We start from a nanobody of 123 residues, which the prediction cannot place on its target with any certainty. That target is an SMI1/KNR4 family protein from Xanthomonas, possibly just one domain of it. Nothing here is measured in a lab: every structure and every outcome is computed.

The target reads: MSEISDLIELISSRRDCIVLPVAREAEISSHLPADLKSFYEVCGGVELFTHAEYPLAVSAPNELHLSNEVIVGEINLGDITDSWVIVATGRSDEYVSLDTGAERLGWCYDSFWDRHGVAGSCPVIARSFSEFLRKSVECAGQRYYWLADGFQSYGDAYDD

The starting nanobody reads: QVQLQESGGGLVQAGGSLRLSCAASGRTPILKSMGWFRQAPGKEREFVTAIYLLDGTTNYADSVKGRFTISRDNAKNTAYLQMNSLKPEDTAVYYCAGSPFFYSLEEGIADYWGQGTQVTVSS

Computed backbone of the complex, before any changes:
């Protein structure tokens, strides 16, 4: 059984989570990692823990906006962030980016307003969408897992 | 950072109509819902209506059903509230609200707020 299918079944069983219907008219970019494409085959996004202090809206396929366009207001900055898209949004200026670049395809970053694109303050919080989704579901809305005590990132986005 | 700006408030006699507008600017692509709340003097702010931008579904508080209609113009990032058959008890400051979540507004939770526009219904 695929991890994505198991996670969607778990999410759909919770009263505080919502699985949105498949977006059949959306074009799915060839740039996306395979697990995110599989996710969009079975839903049009999810909303996690909507009544908790740390809710999370996972983007629909037509809502994978360039992170720099949303957060900075510009694109094509000549920076590693140029390939990042918003994959999830929390309350007010809380963003998670997913990398669509070939080298780090599917890596996820803490793109909160005060961390996005700031060397030394922009951790890699997952190396795949599936990992990001699983860890987010496991935290049950108690805290974003990358903010929890004991979280060990894969390093900063700007580290080699 | 989504900014919301209301317009169209004012003074109207009971039985009359007003149309409010709410223009969204800034990071508008992240909005999934827009709506209105209102607050009368000395009372808690209450939900009035919401529209879900993905599918156009609307929800209304019982006190305004049949009299108020919410609509949207996605090209202009604007939501509209048509208020008909106004009553003195509709007097309040009306706040535009927005959320990156589908069902947040009807539960009284909004992430972005306008500054408010006064609606006064005289008897």
């Amino acid at each position: 059984m695929s991890e994505i299918s198991d996670l969607i079944e778990l999410i759909s069983s919770r009263r505080d989570c919502i699985v949105l219907p498949v977006a059949r008219e959306a074009e799915i970019s060839s740039h996306l990692p395979a697990d995110l494409k599989s996710f969009y085959e079975v839903c049009g996004g999810v909303e996690l823990f909507t009544h908790a202090e740390y809710p999370l809206a996972v983007s629909a396929p037509n809502e994978l906006h360039l992170s720099n366009e949303v957060i900075v207001g510009e694109i094509n900055l000549g920076d590693i962030t140029d390939s990042w898209v918003i994959v999830a949004t929390g309350r007010s200026d809380e963003y998670v980016s997913l990398d669509t670049g070939a080298e780090r395809l599917g890596w996820c970053y803490d793109s909160f307003w005060d961390r996005h694109g700031v060397a030394g303050s922009c951790p890699v919080i997952a190396r795949s969408f599936s990992e990001f989704l699983r860890k987010s579901v496991e935290c049950a809305g108690q805290r974003y897992y990358w903010l929890a005590d004991g979280f060990q990132s894969y390093g900063d986005a700007y580290d080699d | 950072q989504v900014q919301l700006q209301e317009s169209g408030g004012g003074l109207v006699q009971a039985g009359g109509s007003l149309r409010l507008s709410c223009a969204a600017s800034g990071r508008t692509p992240i909005l999934k819902s827009m709506g209105w709340f209102r607050q009368a003097p000395g009372k808690e702010r209450e939900f009035v209506t919401a529209i879900y931008l993905l599918d156009g579904t609307t929800n209304y508080a019982d006190s305004v059903k049949g009299r108020f209609t919410i609509s949207r113009d996605n090209a202009k990032n604007t939501a509209y509230l048509q208020m008909n058959s106004l009553k003195p008890e509709d007097t309040a400051v009306y706040y535009c609200a927005g959320s990156p979540f589908f069902y947040s507004l009807e539960e009284g939770i909004a992430d972005y707020w306008g500054q408010g526009t006064q609606v006064t219904v005289s008897s």

Numbering runs sequentially along each chain, without an antibody scheme. Each mutant is built on the running best and compared with it, beginning with this design.

The first mutant pairs R27N in CDR1 with Y103W in CDR3, and the predicted effect is negative. It gives up a positive charge and enlarges an aromatic ring, but neither design has a reliable pose, so contacts cannot tell us why.

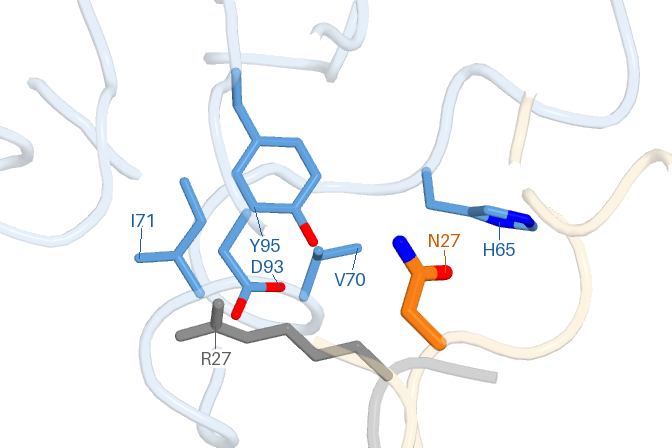
R27N near target His65, Val70, Asp93 and Tyr95, with the old side chain gray, the new one orange and target residues blue. Dashes in these pictures mark polar contacts in a single prediction; the description keeps to bonds found in a majority of the models.

F101K, in CDR3, is expected to reduce affinity. A flat, hydrophobic ring becomes a flexible, charged chain. Again the placement is uncertain before and after, and we keep the starting design.

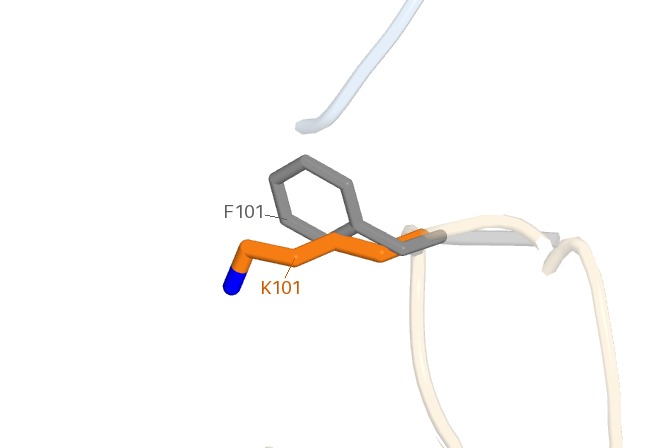
F101K, with the old binder laid onto the new pose and no target residue close enough to draw.

One position along, F102L is favored by the calculation. The nanobody now settles into a credible pose, with the backbone of Leu102 hydrogen-bonding to Glu47 on a target strand. Since that bond uses the backbone, the smaller side chain may help by letting the loop seat itself. This mutant becomes the running best.

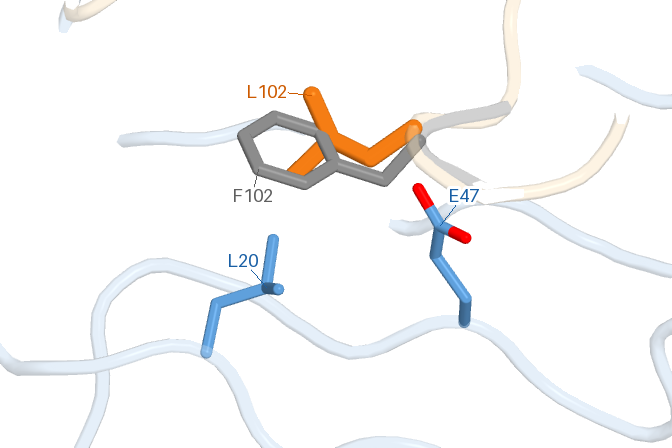
F102L beside target Leu20 and Glu47.

The same swap at its neighbor, F101L, is predicted to be damaging. Phe101 lies against the target's Glu47, Pro55, Leu56, Ala57, Gly90 and Arg91, a patch formed mostly by strands. With leucine the pose becomes uncertain, which suggests that hydrophobicity is not enough and the broad ring matters.

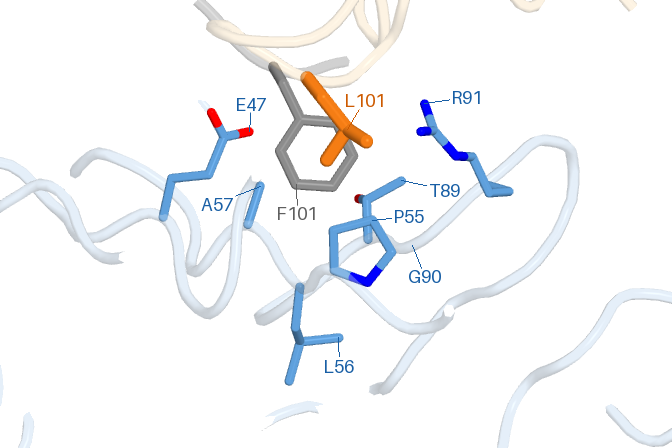
F101L among target Glu47, Pro55, Leu56, Ala57, Gly90 and Arg91.

P100Y, also in CDR3, is expected to reduce affinity sharply. Pro100 rests on the target's Thr89, whereas the tyrosine mutant finds no dependable placement. Proline is compact and restrains the backbone, so tyrosine may crowd the site or loosen the loop that presents Phe101.

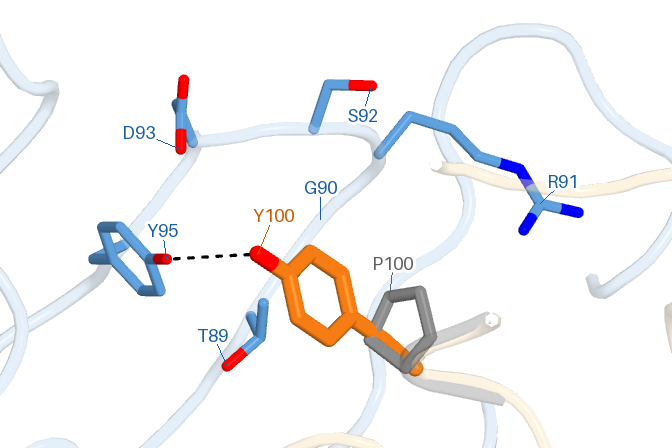
P100Y near target Thr89, Gly90, Arg91 and Tyr95.

Combining K32Y in CDR1 with Y103W is strongly disfavored. Lys32 forms a salt bridge with Glu63 in a target loop, and Tyr103 touches the target's Ile18. The mutant has no clear pose. Losing the charge pair is a plausible cause, though the bulkier tryptophan could contribute.

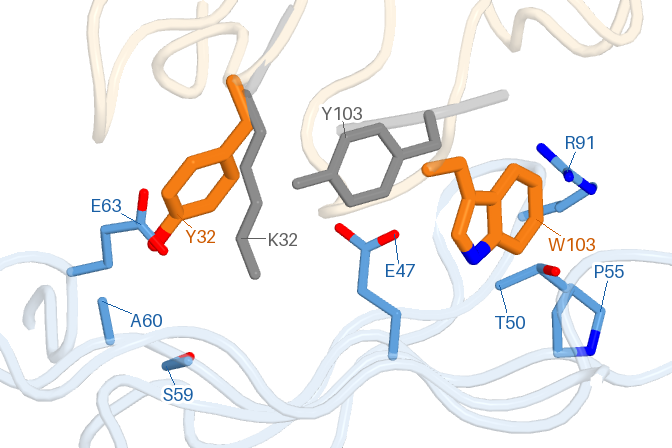
K32Y and Y103W laid onto the earlier pose, with target Glu47, Pro55, Glu63 and Arg91.

For I30V, in CDR1, the predicted effect is negative. Ile30 only grazes the target's Val70, Thr89 and Tyr95, yet removing one carbon leaves the pose in doubt. Perhaps valine falls short of that surface, but such light contacts explain little.

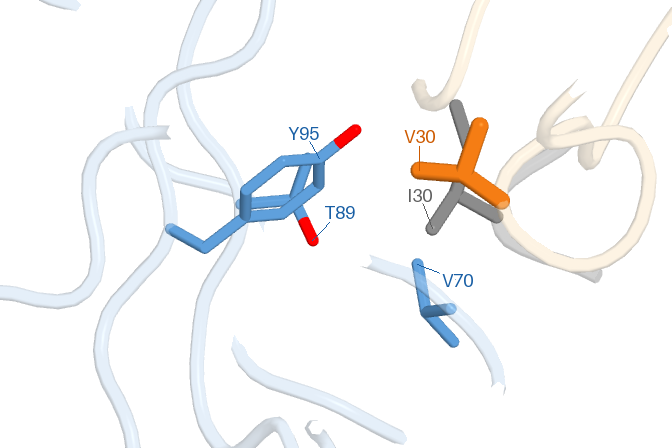
I30V beside target Val70, Thr89 and Tyr95.

Next come D111I and Y112Q, late in CDR3, and together they are predicted to be very damaging. Asp111 makes a salt bridge with the target's Arg91, while Tyr112 just brushes its Asp93. The mutant cannot be placed reliably. Isoleucine offers arginine no countercharge, a likely cost, although neither change is tested alone.

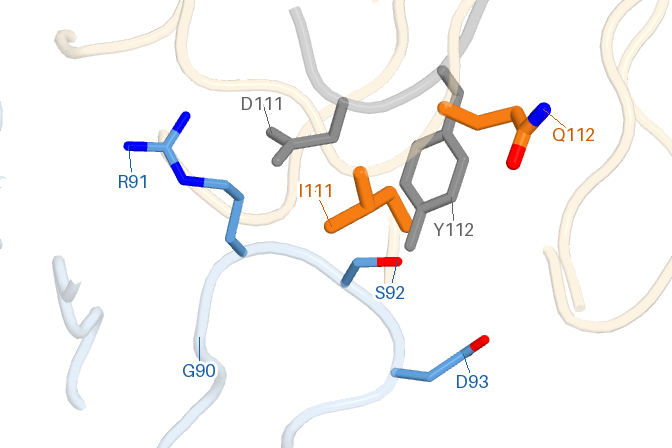
D111I and Y112Q near target Gly90, Arg91, Ser92 and Asp93.

Two CDR1 changes, P29L and K32R, are expected to enhance affinity greatly. Pro29 touches the target's His65 and makes a backbone hydrogen bond to it. Leu29 gives up that bond but spreads across His65 and the helix residues Glu69 and Val70. Where Lys32 pairs with target Glu63 alone, Arg32 bridges both Glu47 and Glu63 and hydrogen-bonds to the backbone of Val58, as its broad, donor-rich tip allows.

Elsewhere, the binder's Ile30, Leu54 and Leu102 gain packing against Thr89, Glu63 and Glu47, respectively. We cannot divide the credit between the two changes, and both join F102L in the running best.

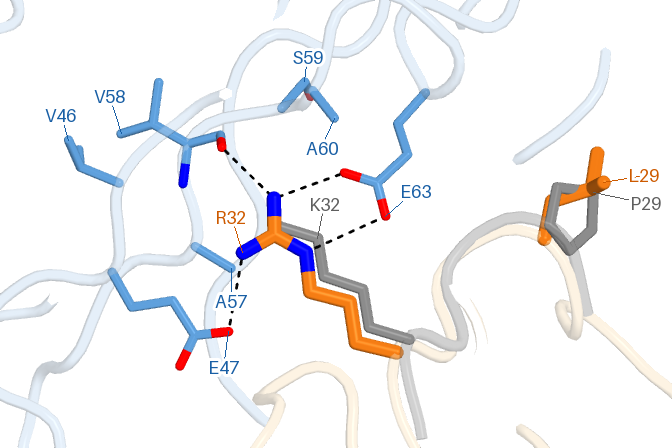
K32R, made together with P29L, near target Glu47, Val58 and Glu63.

The calculation strongly disfavors L54K in CDR2 together with F101V. Leu54 leans on the target's Glu63, so lysine might seem a natural partner, but the mutant has no trustworthy pose. Valine probably covers too little of the patch under Phe101, and we cannot judge the lysine separately.

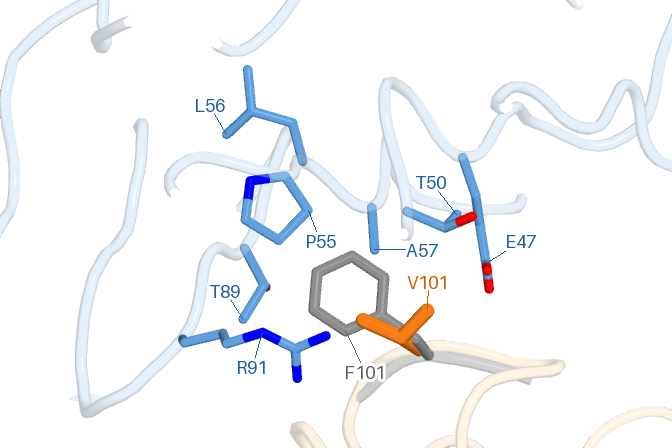
F101V laid onto the earlier pose, with target Glu47, Pro55, Leu56, Ala57 and Arg91.

With F101N and S104E, both in CDR3, the predicted effect is strongly negative. Ser104 scarcely reaches the target's Arg91, and although glutamate could in principle pair with it, no stable placement emerges. Replacing the Phe101 ring with a small polar amide is the likelier culprit, given the other changes at that position.

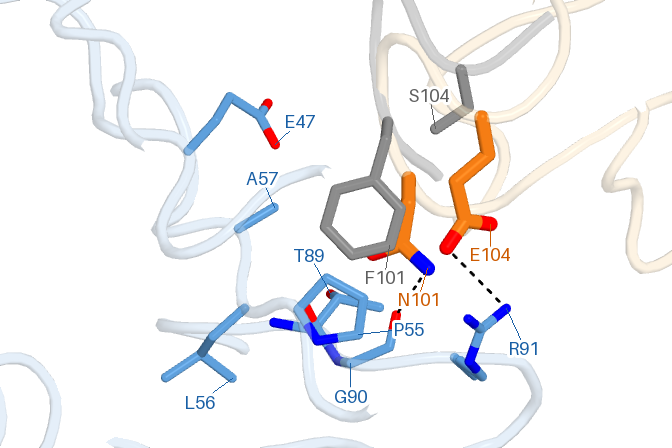
F101N, made together with S104E, among target Glu47, Pro55, Leu56, Ala57 and Arg91.

Restoring phenylalanine with L102F, alongside Y103F, is predicted to be highly damaging. Phe102 keeps the backbone bond to target Glu47 but packs against Leu20 instead of Glu47. Phe103 touches the target's Ile18 as tyrosine does, and in CDR1, Ile30 loses Thr89. The larger residue at 102 may shift the binder, consistent with the earlier preference for leucine, though the missing hydroxyl at 103 could also count.

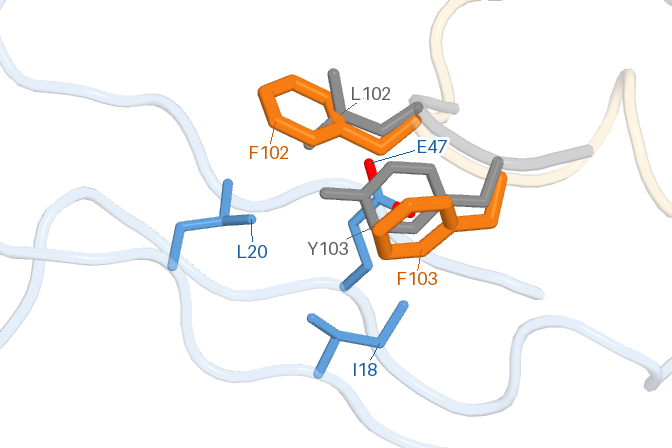
L102F and Y103F beside target Ile18, Leu20 and Glu47.

Back in CDR1, L29F is expected to lower affinity substantially. Phenylalanine meets the same target residues as leucine: His65, Glu69 and Val70. The losses lie elsewhere, as Ile30 leaves Thr89 and Tyr95, and the framework's Gln1 loses its backbone hydrogen bond to target Asp93. The ring may be too bulky here, nudging nearby parts of the binder off the surface.

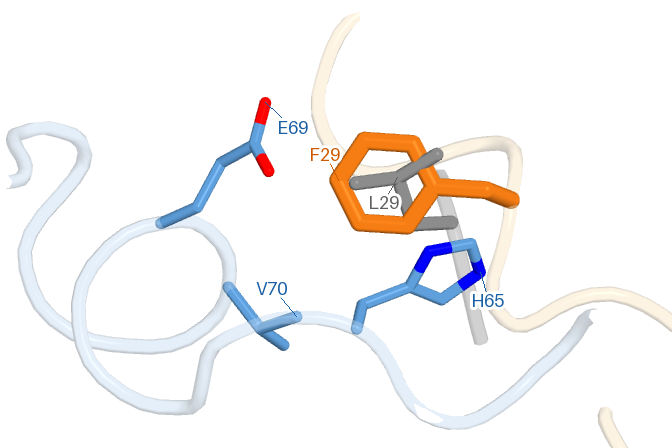
L29F against target His65, Glu69 and Val70.

R32H in CDR1 with L54F in CDR2 is heavily disfavored by the calculation. Both original residues contact the target's Glu63, and the mutant's position is unresolved. Histidine is shorter than arginine and mostly neutral, so it is unlikely to bridge both glutamates. The larger ring at 54 may add crowding.

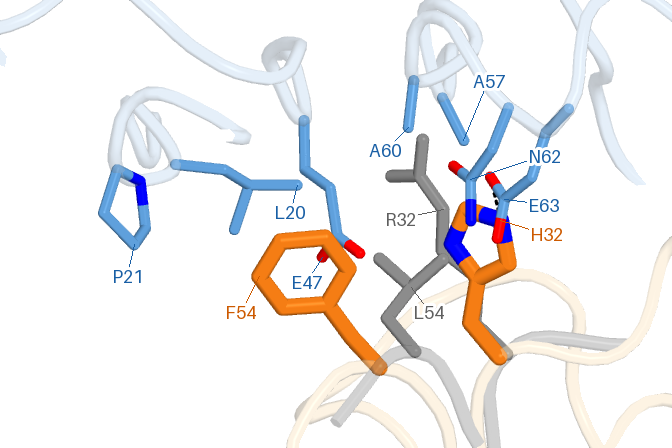
R32H and L54F near target Glu47, Ala57, Asn62 and Glu63.

On its own, F101D has a large negative predicted effect. The broad packing of Phe101 gives way to an uncertain pose. Aspartate is small and would bring a negative charge near the target's Glu47, and the nearby Arg91 apparently does not compensate.

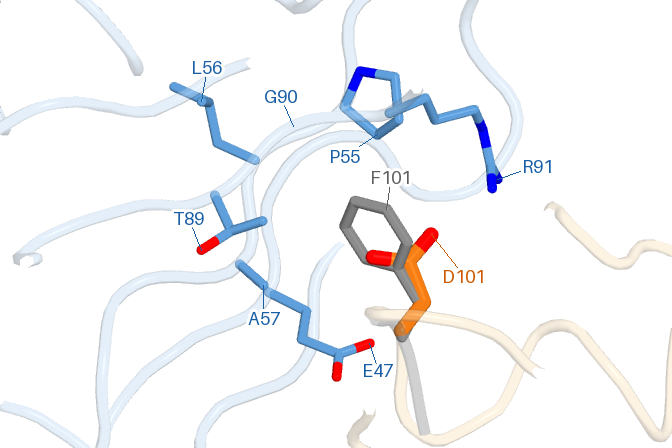
F101D laid onto the earlier pose, with target Glu47, Pro55, Leu56, Ala57 and Arg91.

The CDR1 pair I30T and R32S is expected to cut affinity severely. Ile30 nestles against the target's Thr89 and Tyr95, while Arg32 holds Glu47, Glu63 and the Val58 backbone. The mutant has no convincing pose. Threonine offers less hydrophobic surface and serine lacks both reach and charge, so either could be responsible.

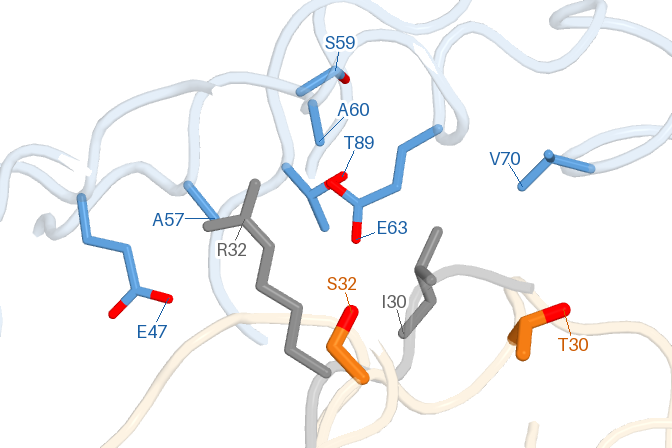
R32S and I30T laid onto the earlier pose, with target Glu47, Glu63, Val70 and Thr89.

The best design overall therefore carries P29L, K32R and F102L. It has a confidently modelled interface and is predicted to bind far better than the start.

Its sequence is: QVQLQESGGGLVQAGGSLRLSCAASGRTLILRSMGWFRQAPGKEREFVTAIYLLDGTTNYADSVKGRFTISRDNAKNTAYLQMNSLKPEDTAVYYCAGSPFLYSLEEGIADYWGQGTQVTVSS

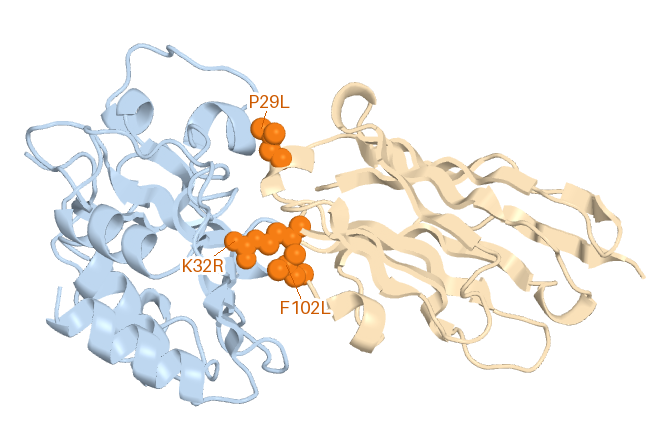
The whole final complex, with the target pale blue, the binder pale orange and the side chains that differ from the start as orange spheres.

So what does this target want from a binder? In CDR3, the predictions favor phenylalanine at 101, covering the patch around target Pro55, Leu56 and Ala57. Beside it they favor proline at 100 and leucine at 102, whose backbone bonds to Glu47. In CDR1, they favor arginine at 32 between target Glu47 and Glu63, leucine at 29 against His65, Glu69 and Val70, and isoleucine at 30 against Thr89 and Tyr95.

Around this core, the binder's Asp111 pairs with Arg91 and its Arg27 with Asp93, while Leu54 touches Glu63, Tyr103 touches Ile18 and Glu107 hydrogen-bonds to His51. None of these is tested alone, so their individual worth is uncertain.

The predictions argue against aliphatic, polar or charged replacements for Phe101, against aromatic rings at 29, 100 or 102, and against shortening Ile30. Mutants that remove the charge at 32 or 111 also fare badly, though always alongside a second change. The modelled surface favors one well-placed ring, closely fitting aliphatic side chains around it, and charges that complement its own.